The target is cytochrome b-c1 complex subunit 7 from Dermatophagoides pteronyssinus.

Target sequence: MVHLTKTLRFINNPGFRKFYYGLQGYNKYGLYYDDFYDYTDPAHLEAVRRLPPDLYDQHTYRVIRASQLEITKQFLPKEQWPSYEEDMDKGRFLTPYLDEVMKEKKEKEEWVNFLSKD

Starting minibinder sequence: SDSDAADDAEVAYLANRPGATREEKVEGVLKAAKKQYKRAFDDFHDDLMAGVDPALAVSRWGKRMKKVEQRMMKALEEIIRQAQQ

The predicted pose of the binder on its target:
């Protein structure tokens, strides 16, 4: 804790983020960050619709596995927990598609605003 | 919600606790976040037991975790701001 206090002014740094990842604990169920997409948000839904089928199927598998683990009050064996580094890489499987959707939304809004000024 | 308001108040108090060191404030905020994450896990269990579709249950769990993170980060930033005066 003293170490973390000395790095408080750097809460956005990777060291704190890795510690925080362990505190959140969702990796014990084998889930990635992007598995928690908000399916009530149209932008997230569109991003999911763009996923390659294999990435979507892997996401679905992880969700089902996590639900079964929680129902039985189990975690994955520790050697199978996604590392912070894995989550920052493979766990961001939706992010490229969401970024694309958000860029298109911004461009559409700028076009609509331009037309309104005319 | 009432639960979010109570959590907001608790975390704000911990970040501003009179007489506490910066380290004690941080420890308190992190401990509160851990408790709130455990509650989010418990709610995920309850959703599954109620027959909620697993994808929806995971999405709801993610929203709960997002609120915990936002609350915690706001408190940590405030503690840092206090140190800079």
């Amino acid at each position: 804790m003293v170490h973390l206090t000395k790095t408080l002014r750097f809460i956005n740094n990777p060291g704190f983020r890795k510690f925080y990842y362990g505190l959140q604990g969702y990796n014990k169920y084998g889930l990635y960050y992007d598995d928690f997409y908000d399916y009530t948000d149209p932008a997230h839904l569109e991003a999911v619709r763009r996923l390659p089928p294999d990435l979507y199927d892997q996401h679905t598998y992880r969700v089902i596995r996590a639900s079964q683990l929680e129902i039985t009050k189990q975690f994955l064996p520790k050697e199978q927990w996604p590392s912070y580094e894995e989550d920052m890489d493979k766990g961001r499987f939706l992010t490229p598609y969401l970024d694309e959707v958000m860029k298109e939304k911004k461009e559409k809004e700028e076009w609509v605003n331009f037309l309104s000024k005319d | 919600s009432d639960s979010d308001a109570a959590d907001d108040a608790e975390v704000a108090y911990l970040a501003n606790r009179p007489g506490a060191t910066r380290e004690e404030k941080v420890e308190g905020v992190l401990k509160a976040a851990k408790k709130q994450y455990k509650r989010a896990f418990d709610d995920f269990h309850d959703d599954l037991m109620a027959g909620v579709d697993p994808a929806l249950a995971v999405s709801r769990w993610g929203k709960r975790m997002k609120k915990v993170e936002q609350r915690m980060m706001k408190a940590l930033e405030e503690i840092i701001r206090q140190a800079q005066q």

All structures and changes in binding described here are computed predictions, not measurements.

## Trial 1: I80Y

I80Y leaves computed binding about where it is in the starting design, the first baseline. In binder helix 3, I80 rests against target L8, whereas the larger tyrosine meets target F10. One nonpolar contact seems to replace another of similar worth, and the mutation is not kept.

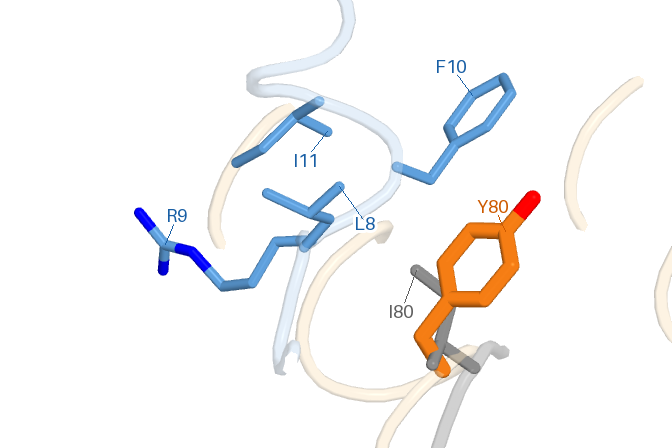
I80Y near target L8 and F10, with the old side chain in gray, the new one in orange and target residues in blue. Each close-up shows one of several predicted models, with close polar atoms joined by dashes; the description keeps to bonds found in a majority of the models.

## Trial 2: M49L

M49L is predicted to make little difference. M49, in binder helix 2, touches target I71, while the shorter, branched leucine finds no lasting partner. That contact probably contributes little, and the baseline stays the same.

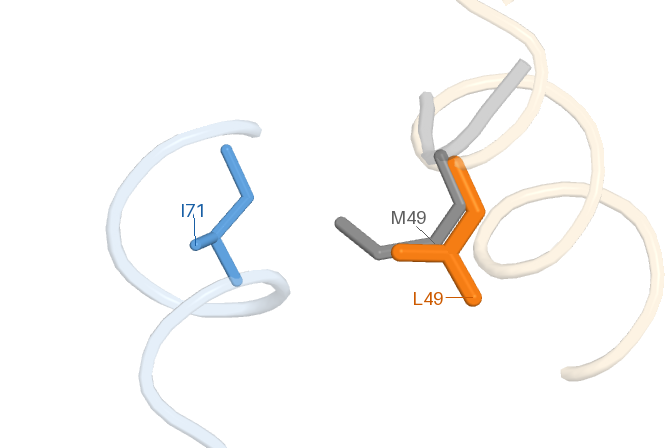
M49L beside target I71.

## Trial 3: E23D

E23D is computed to be neutral. The mutation shortens a side chain in binder helix 2 while preserving its negative charge. Neither version engages the target consistently here, which fits the outcome, and glutamate stays.

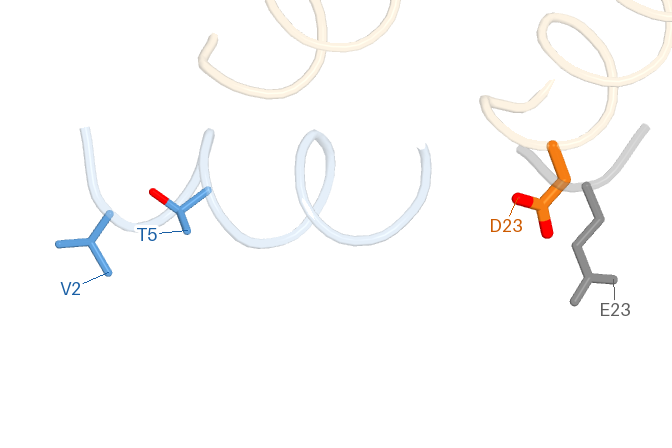
E23D with target V2 and T5.

## Trial 4: I80Q

With I80Q, computed binding is essentially unchanged. The polar glutamine lies against target T7 instead of L8. Since isoleucine, tyrosine and glutamine all fare alike, binder position 80 appears tolerant in this background. The baseline retains isoleucine.

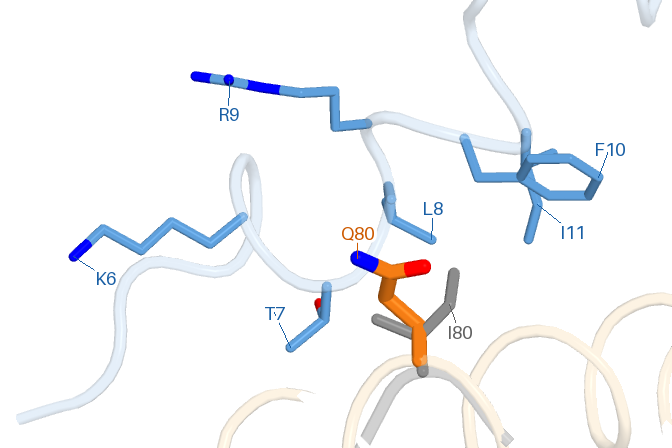
I80Q alongside the target stretch from K6 to I11.

## Trial 5: R22L

R22L has no appreciable effect on predicted binding. Neither arginine nor leucine holds a contact with the target from this spot early in binder helix 2. Elsewhere, binder K63 loses its salt bridge to target D38 and binder H45 gains a hydrogen bond to target K73, shifts that may offset each other. The mutation is set aside.

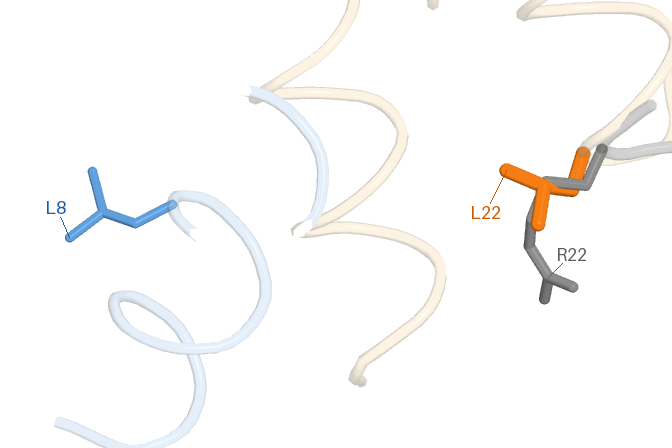
R22L with target L8.

## Trial 6: Y37M

Y37M is predicted to improve binding. In binder helix 2, Y37 lies against target Y20 and Q24 and hydrogen-bonds to both. Methionine gives up those bonds but stays in contact with both residues and also reaches target L23. Binder M72 meanwhile picks up target F16.

A flexible, nonpolar side chain may fit this face of the target helix better than a rigid ring. Interface hydrogen bonds replace bonds to water, so losing them need not be costly. Y37M joins the baseline.

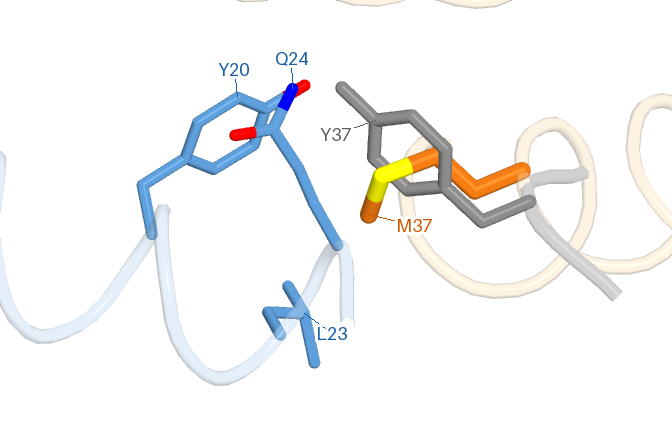
Y37M facing target Y20, L23 and Q24.

## Trial 7: L48S

Computed binding holds steady with L48S. The leucine in binder helix 2 sits against target S67 and E70, while the small serine only grazes target S67 and I71. Binder F44 gains a contact with target A66, which might compensate. Bulk at position 48 seems dispensable, but serine offers no advantage and is not adopted.

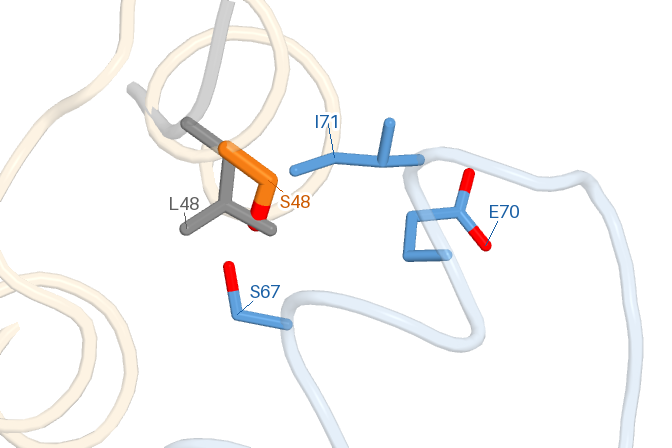
L48S near target S67, E70 and I71.

## Trial 8: M72Y

M72Y is predicted neither to improve nor to impair binding. From binder helix 3, methionine and tyrosine both contact the aromatic target residues F16 and Y20. This patch apparently accepts a ring as readily as a flexible chain, and methionine remains in the baseline.

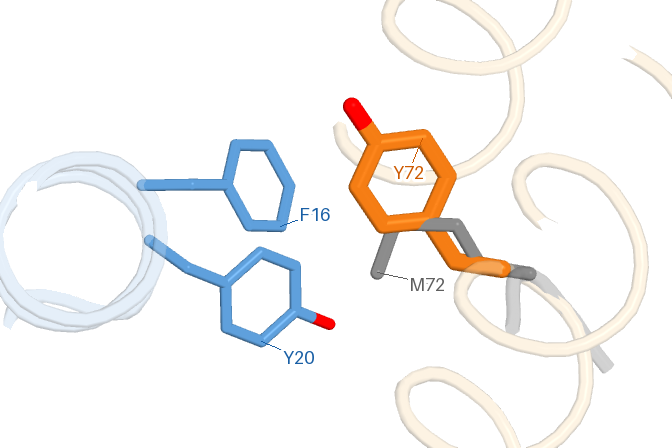
M72Y beside target F16 and Y20.

## Trial 9: H45L

Computed binding goes down with H45L. In the baseline, this histidine in binder helix 2 hydrogen-bonds to target E70 and K73. Leucine touches target E70 and I71 and has a backbone hydrogen bond to E70, but its side chain cannot form such bonds. The likely cost is leaving charged target residues without a polar side chain as partner. H45 stays.

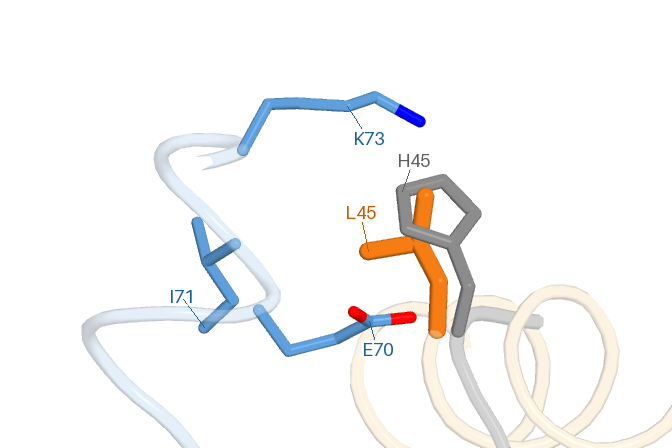
H45L with target E70, I71 and K73.

## Trial 10: V58Y

V58Y is computed to be strongly unfavorable. The compact valine in binder helix 3 rests on target F36. Tyrosine reaches target L31, F36 and V63, and hydrogen-bonds to target S67 and the backbone of V63.

Although that looks richer locally, binder F44 and H45 lose their packing against target E70, and H45 loses its bond to target K73. The ring plausibly needs more room than the site offers and displaces the neighboring binder helix. A mutation has to be judged across the whole interface, and this one is dropped.

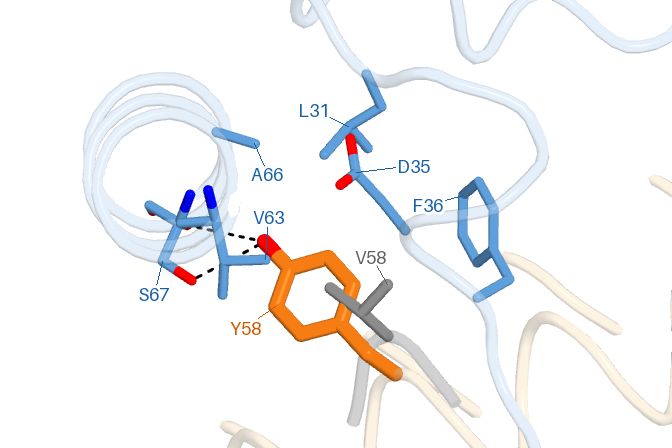
V58Y among target L31, F36, V63 and S67.

## Trial 11: L76F

With L76F, computed binding goes up. The leucine in binder helix 3 only brushes target F10 and F16, whereas phenylalanine settles against target I11 and F16. Farther along the helix, binder I80 and A83 gain contacts with target L8 and L4, respectively.

In contrast to position 58, this site seems to have spare room, with nonpolar surface that a larger ring can cover. The baseline now carries Y37M/L76F.

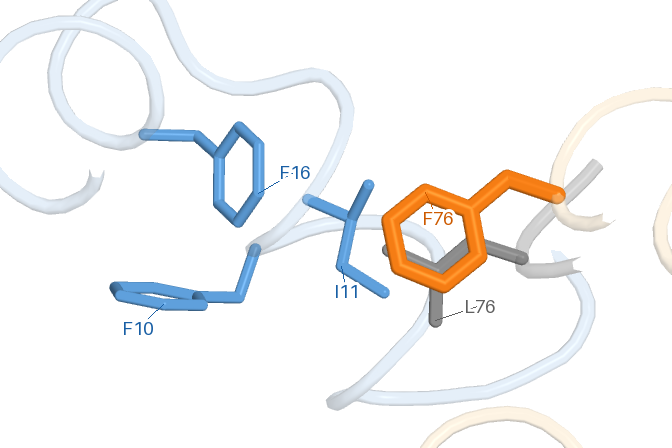
L76F next to target F10, I11 and F16.

## Trial 12: E23D

E23D, made on the Y37M/L76F baseline, leaves predicted binding about the same. Glutamate only skims target T7, while aspartate now hydrogen-bonds to target T5 and T7. The bonds bring no evident benefit, perhaps because water serves these polar groups equally well. The baseline is unchanged.

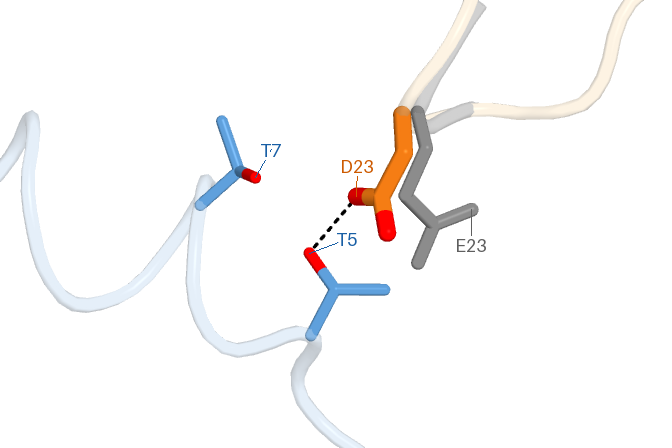
E23D beside target T5 and T7.

## Trial 13: A83V

A83V produces no clear change in computed binding. Near the end of binder helix 3, alanine and valine both touch target L4. The extra bulk finds no new partner, and contacts elsewhere are both gained and lost. Alanine is retained.

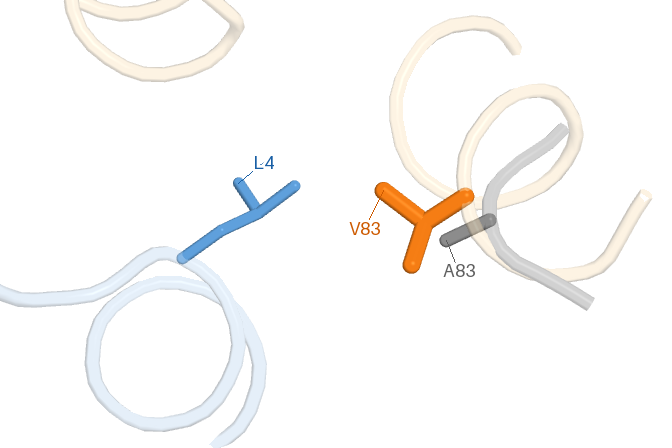
A83V near target L4.

## Trial 14: M37W/H45Y

M37W/H45Y is predicted to impair binding severely. Tryptophan meets target Y20, L23 and Q24, just as methionine does. Tyrosine lies against target E70, I71 and K73 but lacks histidine's hydrogen bonds to E70 and K73. Binder M72 and F76 also both lose touch with target F16.

The missing bonds echo H45L, and the bulkier rings may shift how the binder sits. Neither mutation is tested alone, so the loss cannot be assigned to one of them. Both are discarded.

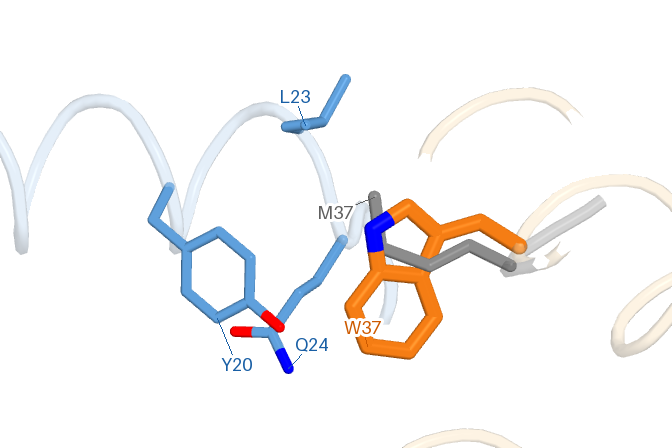
M37W with target Y20, L23 and Q24.

## Trial 15: M37V/A83W

M37V/A83W is computed to be slightly unfavorable. The short valine keeps target Q24 but no longer reaches Y20 or L23, while tryptophan contacts target T7 in place of L4. Reduced reach at binder position 37 is a reasonable explanation, although A83W could also be responsible. Neither is carried forward.

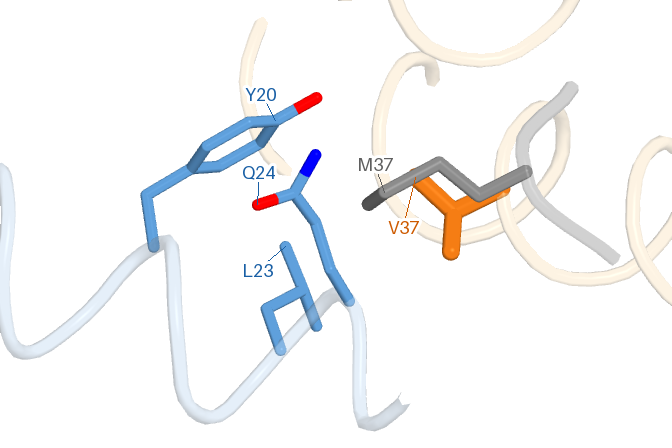
M37V opposite target Y20, L23 and Q24.

## Trial 16: R22P/E23D

Computed binding goes up slightly with R22P/E23D. Arginine makes only glancing contact with target L4, whereas proline rests against target L8. Aspartate hydrogen-bonds to target T5 and sits against T5 and T7, where glutamate only skims T7.

E23D alone is neutral on this same baseline, which points to proline, either by itself or together with aspartate. Contact with target L8 is not a sufficient explanation, since binder R22 also makes it in trial 12. Proline often suits the first turn of a helix and may steady the start of binder helix 2, which the leucine of trial 5 would not do in the same way. Both mutations are kept.

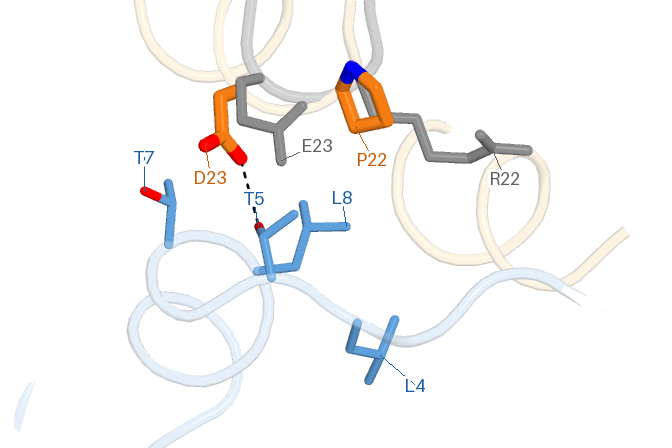
R22P/E23D near target L4, T5, T7 and L8.

## What this target wants from a binder

The best design of the series carries R22P/E23D/Y37M/L76F. Its predicted binding is far better than that of the starting design, and its interface is modelled with confidence.

Final sequence: SDSDAADDAEVAYLANRPGATPDEKVEGVLKAAKKQMKRAFDDFHDDLMAGVDPALAVSRWGKRMKKVEQRMMKAFEEIIRQAQQ

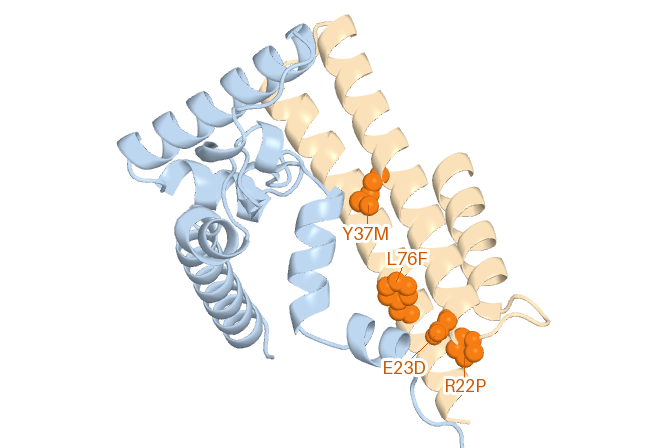
The whole final complex, with the target in pale blue, the binder in pale orange and side chains that differ from the start as orange spheres.

The predictions favor nonpolar side chains of the right reach along the target surface from I11 to Q24. The clearest gains come from a flexible methionine at binder position 37, against target Y20 and Q24, and a phenylalanine at 76, against target I11 and F16. Binder position 72 covers target F16 and Y20 about equally well with methionine or tyrosine. Proline at 22 with aspartate at 23 adds a small predicted benefit near the target's N-terminus.

Elsewhere, the models favor keeping histidine at binder position 45, hydrogen-bonded to target E70, and a compact valine at 58, against target F36. In the final model, binder W61 also nestles among target Y26, Y29, L31 and F36, binder S59 bonds to the target backbone at Y37 and Y39, and binder K63 pairs with target D38. These last three positions are never varied, so their importance is inferred from the structure alone.

The mutations tried singly at binder positions 48, 49, 80 and 83 hardly move computed binding. The predictions argue against a bulky ring at 58, against giving up the side-chain hydrogen bonding at 45 and, less certainly, against very large or short side chains at 37. Added bulk is favored where it appears to fill open space while leaving the rest of the interface in place.